The target is the nucleotidyl transferase AbiEii toxin (possibly one domain of it) from a type IV toxin-antitoxin system of Sphingobacterium.

Target sequence: MIVGGYALAMHGQPRYTGDLDIWIDVSEHNAALMVNVIHDFGMGSLGLVEEDFLRPGYITQIGNPPLRIDILNDIDGITFSEAKENRQVIEVEDLKIFYIGVFDFIKNKEASGRPQDLIDIVEIKKKNKIK

Starting binder sequence: QPVFNFDDFDKGRPVTEESIKEGVRIVKKVLKEVEEDPDESDEEVVEKLVEAAGGNPAAFLIALWLAMLYLARRRR

Predicted structure:
């Protein structure tokens, strides 16, 4: 599911970011799928292995800003199963993009607590009329 | 690693909801063309995505991510 600055933009607040942050549901099946997807797109030379998508707290970075994808095994303050229940979706025919729900975004940013994270909380609340 | 021409992308452009929706439109179009030409390589798909994105990095990354997922499902 999409998190971070792209998710903030999907909730109506434009954001300067060079990274697409993707939070994965960690499992042996999804780790194997991630390795296969990366290899199939000609990125097998990166030497990524299934453990990179299983290790708690790991972040896999592919590319450089403004064309960087970050694959996140975890985020602060919330579990994937909790966030999955409130995730939003953009659906075009058989293509689906899932992104973090507004309240789970706030939980994540509150737990991280960096200056930009606190700004992001203020902006997402304002755009979505949350007190 | 696929070759991206970073000089063709606008580094000062904010990510917006419209940028992300544009990425979805781009990948839908390109994947339809891939369905009609099964000999198309992953590199050719990426080139189509770069051109269609028109220098919009958010639209490109969204389109690229979806194309990668699509190709993963289509591999034998």

Nothing here was measured: all structures and effects on binding are computed predictions.

## Mutant 1: positions 20 and 57

Ile20→Val with Pro57→Arg ranks about level with the starting design, which remains the baseline. In the binder's first helix, the shorter Val20 keeps target Met10 but loses Tyr6. In the third helix, Arg57 retains proline's contact with target Pro66, adds Leu67 and hydrogen-bonds to the Thr17 backbone. Gain and loss may cancel.

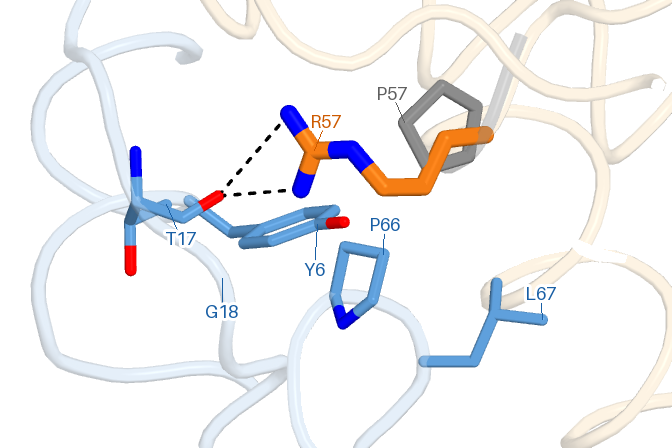
Pro57→Arg near target Thr17, Pro66 and Leu67, with the old side chain gray, the new one orange and target residues blue. In every panel, a dashed line is a polar contact in that particular model; the description keeps to bonds found in a majority of the models.

## Mutant 2: position 72

Ala72→Tyr is predicted to bind better and becomes the baseline. From the third helix, alanine reaches only target Val37, whereas tyrosine also lies against Leu33, Asn36 and Asp40. Its ring and hydroxyl suit this partly greasy, partly polar helical surface, which probably outweighs the loss of binder Arg75's salt bridge to Asp40.

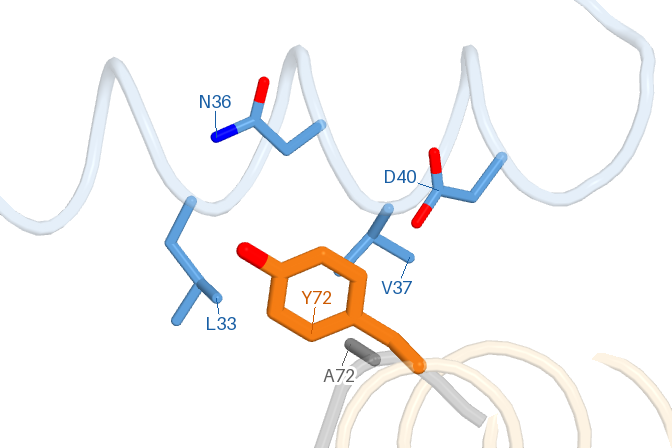
Ala72→Tyr beside target Leu33, Asn36, Val37 and Asp40.

## Mutant 3: positions 9 and 15

Combining Phe9→Tyr and Val15→Glu ranks far worse, and both are discarded. The model cannot place this mutant reliably. In the baseline's opening loop, Phe9 touches target Leu67, while Val15 nestles among Tyr6, Ala9 and Thr17 and forms a backbone hydrogen bond with Arg15. Burying a charge there could be costly, though the added hydroxyl at 9 may also contribute.

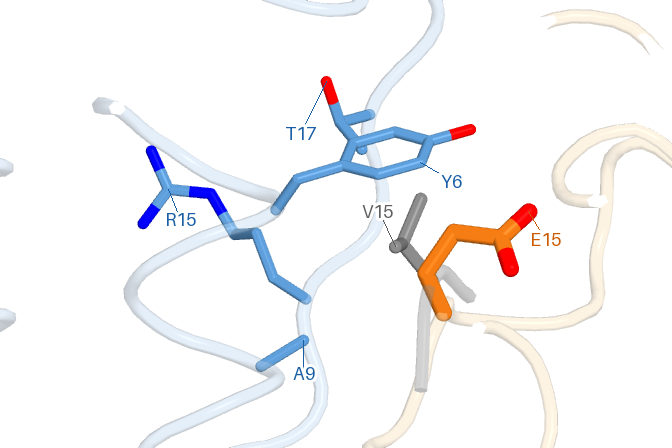
Val15→Glu among target Tyr6, Ala9, Arg15 and Thr17.

## Mutant 4: positions 21 and 42

With Lys21→Ile and Asp42→Asn, the design is expected to be a stronger binder, and both are carried forward. Position 21 has no stable target contact before or after. In the second helix, Asn42 still rests on target Phe41 and adds hydrogen bonds to the backbone of Asp40 and Phe41. An amide can donate to backbone carbonyls where a carboxylate cannot, a plausible but unisolated explanation. Binder Gln1 also gains a hydrogen bond to target Ser45.

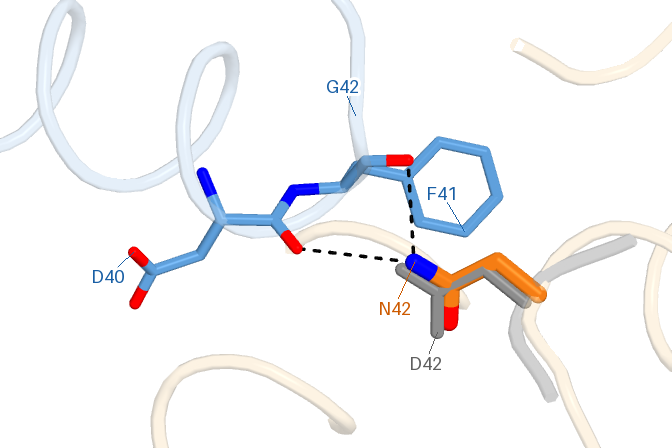
Asp42→Asn next to target Asp40, Phe41 and Gly42.

## Mutant 5: position 46

Val46→Ala is predicted to be harmless but brings no gain, so the baseline stands. Valine in the second helix leans on target Phe41, which alanine only grazes. Other binder residues also cover that ring, perhaps making this contact dispensable.

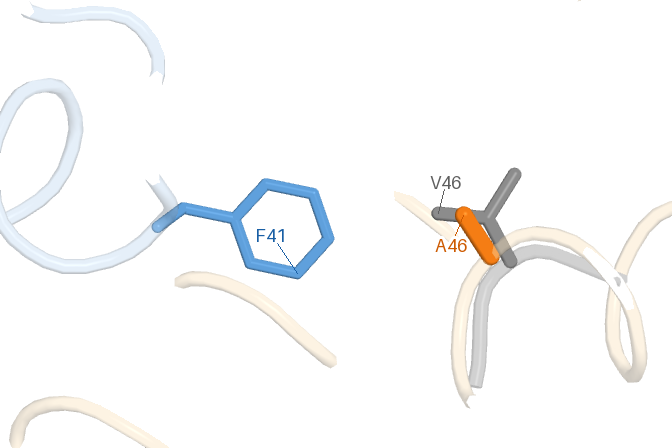
Val46→Ala opposite target Phe41.

## Mutant 6: positions 2, 17 and 32

Together, Pro2→Leu, Glu17→Arg and Lys32→Arg leave the ranking essentially unchanged and are not kept. Leu2, near the binder's tip, adds target Met43 to proline's contact with Phe41. In the first helix, Arg17 adds a backbone hydrogen bond to its packing against target Met10, and Arg32 forms a salt bridge with Glu93 that lysine lacked. More contacts need not mean better predicted binding.

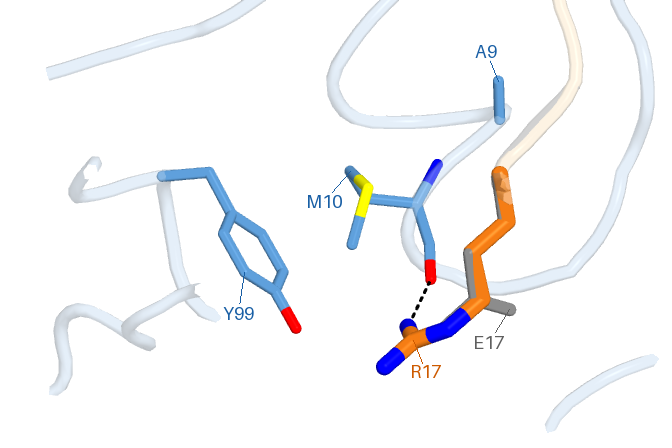
Glu17→Arg near target Ala9, Met10 and Tyr99.

## Mutant 7: positions 42, 71 and 72

The mutant carrying Asn42→Tyr, Leu71→Ile and Tyr72→Leu is predicted to bind far worse and is dropped. Tyr42 touches target Asp40 and Phe41 without asparagine's hydrogen bonds. In the third helix, Ile71 slips away from Phe41, and Leu72 keeps only Val37 from tyrosine's broad footprint. All three weaken the hold on one target helix, so the blame cannot be divided.

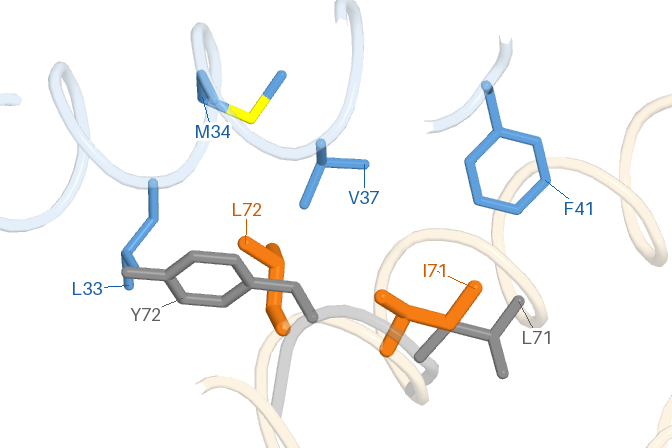
Tyr72→Leu and Leu71→Ile near target Leu33, Val37 and Phe41, with the old binder laid onto the new pose.

## Mutant 8: positions 61, 68 and 71

Leu61→Phe, Met68→Asn and Leu71→Phe together rank far worse, leaving the baseline in place. No trustworthy binding pose emerges. In the baseline, these third-helix residues meet hydrophobic target surfaces: Leu61 at Leu20, Leu67 and Ile69; Met68 at Val37, Ile38, Phe41 and Met43; Leu71 at Phe41. The rings may crowd the interface, and a short polar asparagine is an unlikely substitute for methionine.

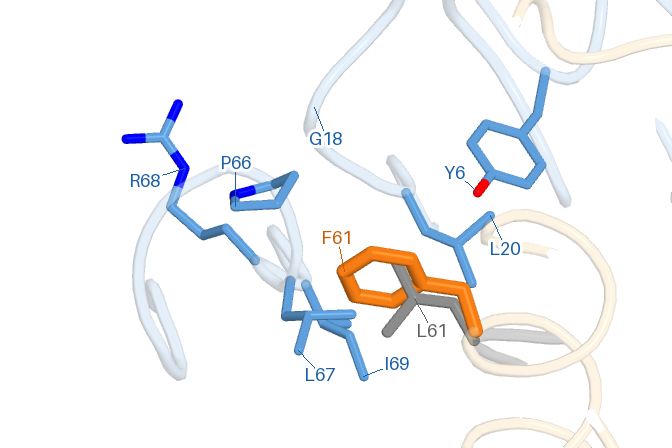
Leu61→Phe near target Leu20, Leu67 and Ile69.

## Mutant 9: position 12

Gly12→Ser is predicted to be neutral and is not adopted. Either loop residue merely brushes target Tyr16. Binder Gln1 loses its hydrogen bond to target Ser45, suggesting that this bond matters little.

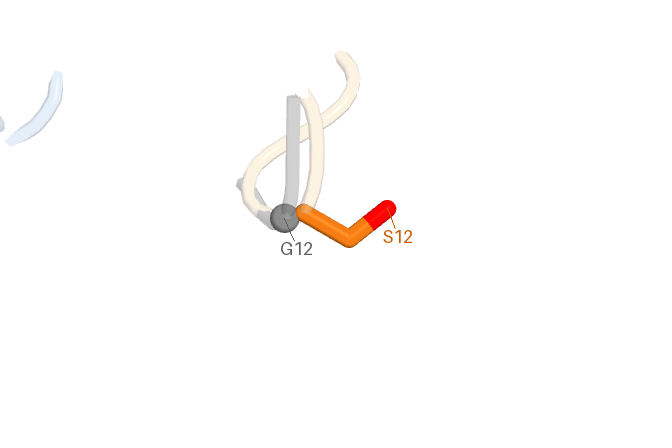
Gly12→Ser, with no target residue close enough to be drawn.

## Mutant 10: positions 11, 17 and 57

The combination of Lys11→Arg, Glu17→Val and Pro57→Lys is expected to be a weaker binder and is set aside. Val17 still touches target Met10. However, loop residue Arg11 leaves target Pro66, and Lys57 trades Pro66 for Leu67, while binder Leu61 loses target Ile69. Uncovering Pro66 may be part of the cost; Arg57 in mutant 1 kept that contact.

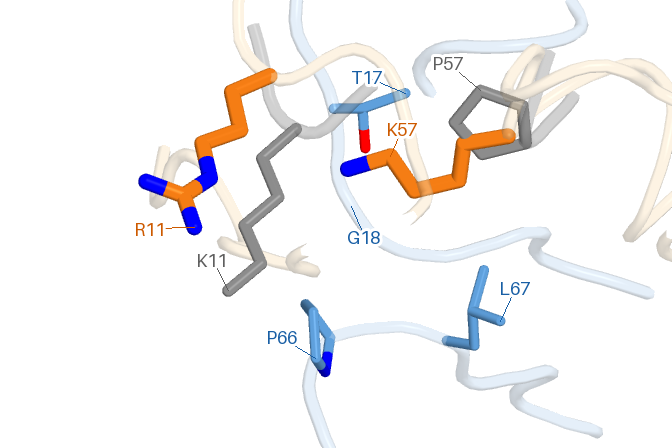
Pro57→Lys and Lys11→Arg near target Thr17, Pro66 and Leu67.

## Mutant 11: position 11

Lys11→Pro ranks much like the baseline, which is retained. Proline meets target Pro66 as lysine does, so this contact apparently needs no positive charge.

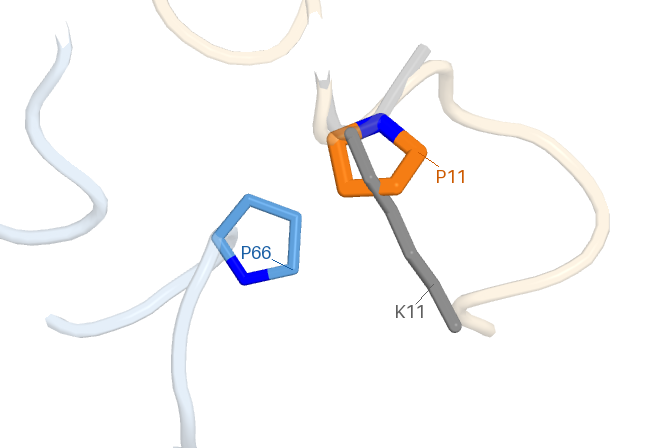
Lys11→Pro beside target Pro66.

## Mutant 12: position 17

On its own, Glu17→Arg is predicted to be harmless, without displacing the baseline. Arginine keeps the packing against target Met10 and again hydrogen-bonds to its backbone. The cost of immobilizing a long, flexible side chain may offset that bond.

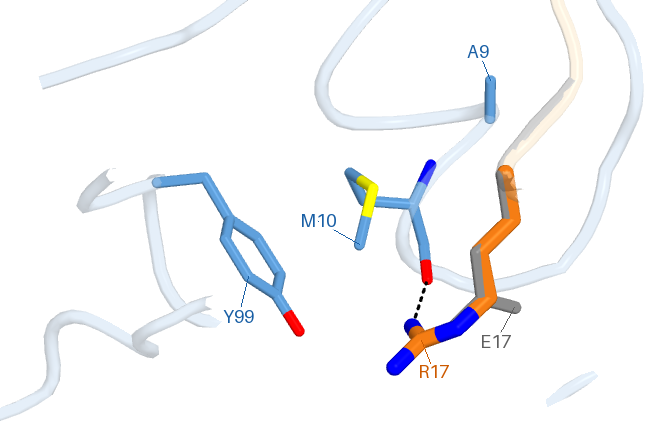
Glu17→Arg alongside target Ala9, Met10 and Tyr99.

## Mutant 13: position 2

Pro2→Leu alone makes no appreciable difference to the ranking, so proline stays. Leucine extends the contact from target Phe41 to Met43, but extra packing from a probably mobile chain end seems to count for little.

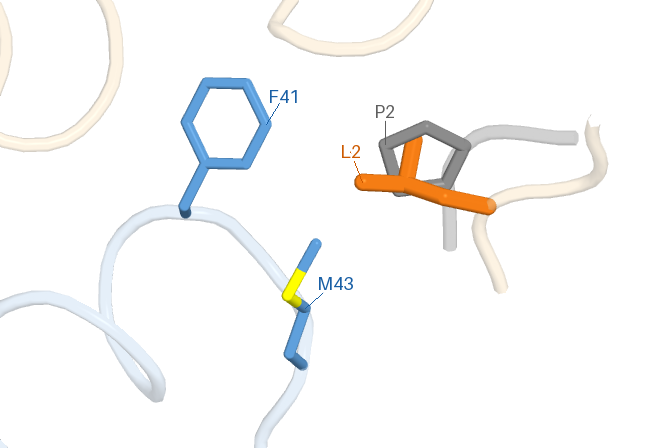
Pro2→Leu against target Phe41 and Met43.

## Mutant 14: positions 11, 17 and 68

Introducing Lys11→Met, Glu17→Tyr and Met68→Leu is predicted to be harmful, and none is retained. Met11 preserves the contact with target Pro66, and Tyr17 reaches Ile90 as well as Met10. The branched Leu68 holds target Val37 and Phe41 but no longer reaches Ile38 or Met43. Poorer filling of this pocket is the likeliest cause, though it is not tested alone.

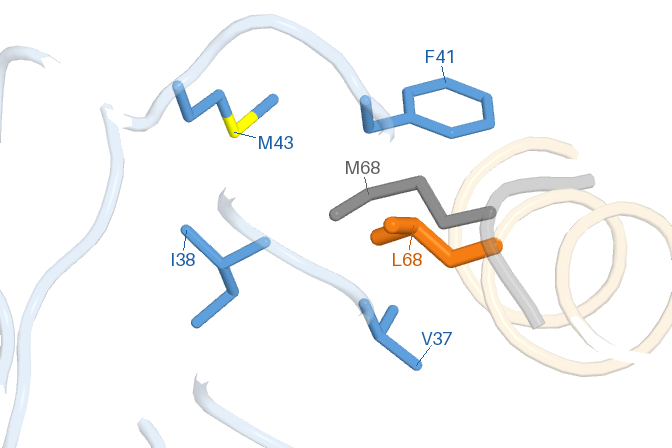
Met68→Leu among target Val37, Ile38, Phe41 and Met43.

## Mutant 15: positions 42, 72 and 75

Asn42→Met, Tyr72→Ile and Arg75→Leu give a mutant that ranks worse, so the baseline holds. Met42 touches target Asp40 and Phe41 but lacks the hydrogen bonds. Ile72 keeps target Leu33 and Val37 while losing Asn36 and Asp40. Near the third helix's end, residue 75 hardly meets Asp40 in either form. As in mutant 7, hydrophobic bulk seems a poor replacement for the polar groups at 42 and 72.

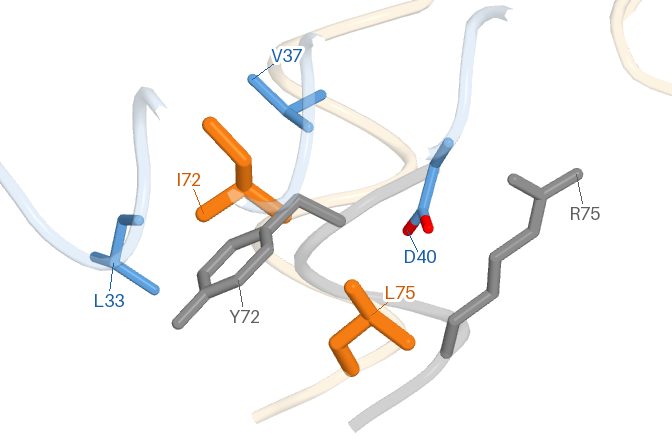
Tyr72→Ile and Arg75→Leu near target Leu33, Val37 and Asp40, with the old binder laid onto the new pose.

## Mutant 16: positions 6, 17 and 70

With Phe6→Thr, Glu17→Arg and Tyr70→Glu, the design is predicted to bind better and becomes the baseline. In the opening loop, Thr6 keeps target Leu67 and exchanges Asn64 for Pro66. Arg17 again bonds to the target's Met10 backbone, while Glu70 in the third helix nearly gives up tyrosine's contact with Leu95. Since Arg17 alone is neutral, the gain probably needs at least one of the other mutations, but the contacts do not explain it.

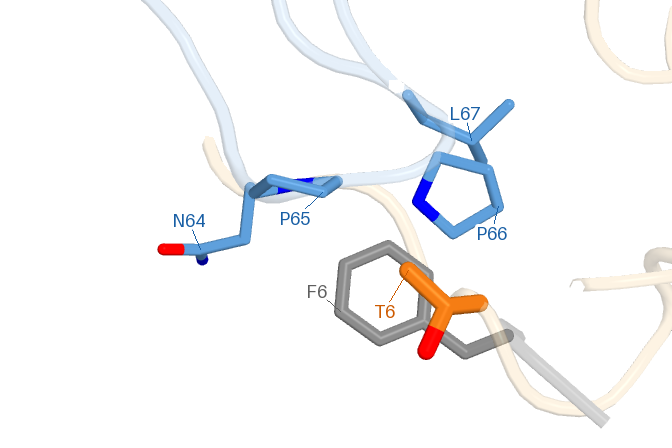
Phe6→Thr beside target Asn64, Pro65, Pro66 and Leu67.

## Mutant 17: position 61

Leu61→Phe is expected to make a weaker binder, and leucine is kept. The ring retains target Leu20, Leu67 and Ile69 and adds Arg68. Nearby, however, binder Thr6 and Pro57 lose target Pro66, and Phe9 loses Leu67, although Lys11 and Pro57 pick up Leu67. The larger side chain seems to disturb its neighbors' fit, which may also contribute to mutant 8's result.

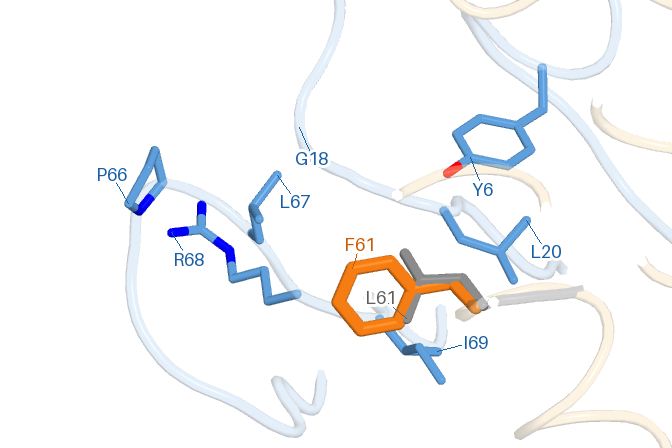
Leu61→Phe against target Leu20, Leu67, Arg68 and Ile69.

## What the predictions favor

The best design overall is mutant 16, carrying Phe6→Thr, Glu17→Arg, Lys21→Ile, Asp42→Asn, Tyr70→Glu and Ala72→Tyr. It ranks far better than the start, and its interface is predicted with confidence.

Final binder sequence: QPVFNTDDFDKGRPVTRESIIEGVRIVKKVLKEVEEDPDESNEEVVEKLVEAAGGNPAAFLIALWLAMLELYRRRR

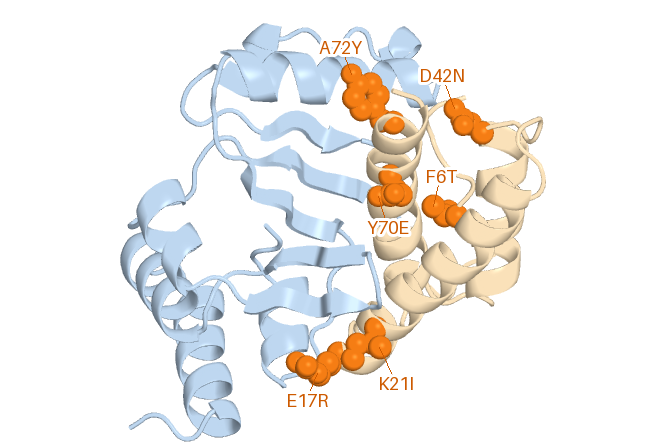
The final complex, with the target pale blue, the binder pale orange and side chains that differ from the start as orange spheres.

The predictions favor a close-fitting hydrophobic core on the binder's third helix: leucine at 61 against target Leu20, Leu67 and Ile69, and a long, flexible methionine at 68 reaching Ile38 and Met43. Binder Trp65, never varied, lies between them against target Ile22, Met34, Ile69 and Ile71.

At the edge of this core, they favor tyrosine at 72 across the target's Leu33-to-Asp40 surface and, less certainly, a small hydrogen-bond donor such as asparagine at 42. Elsewhere, the modelled interface rests on a compact nonpolar Val15 by target Tyr6 and Ala9, and on binder residues covering target Pro66 and Leu67.

The changes to avoid are an aromatic ring at 61 and, judging from combined mutants, a charge at 15, shorter or polar residues at 68, aliphatic replacements at 72 and bulky ones at 42. Single substitutions tried at 2, 11, 12, 17 and 46 change predicted binding little, even when they add contacts.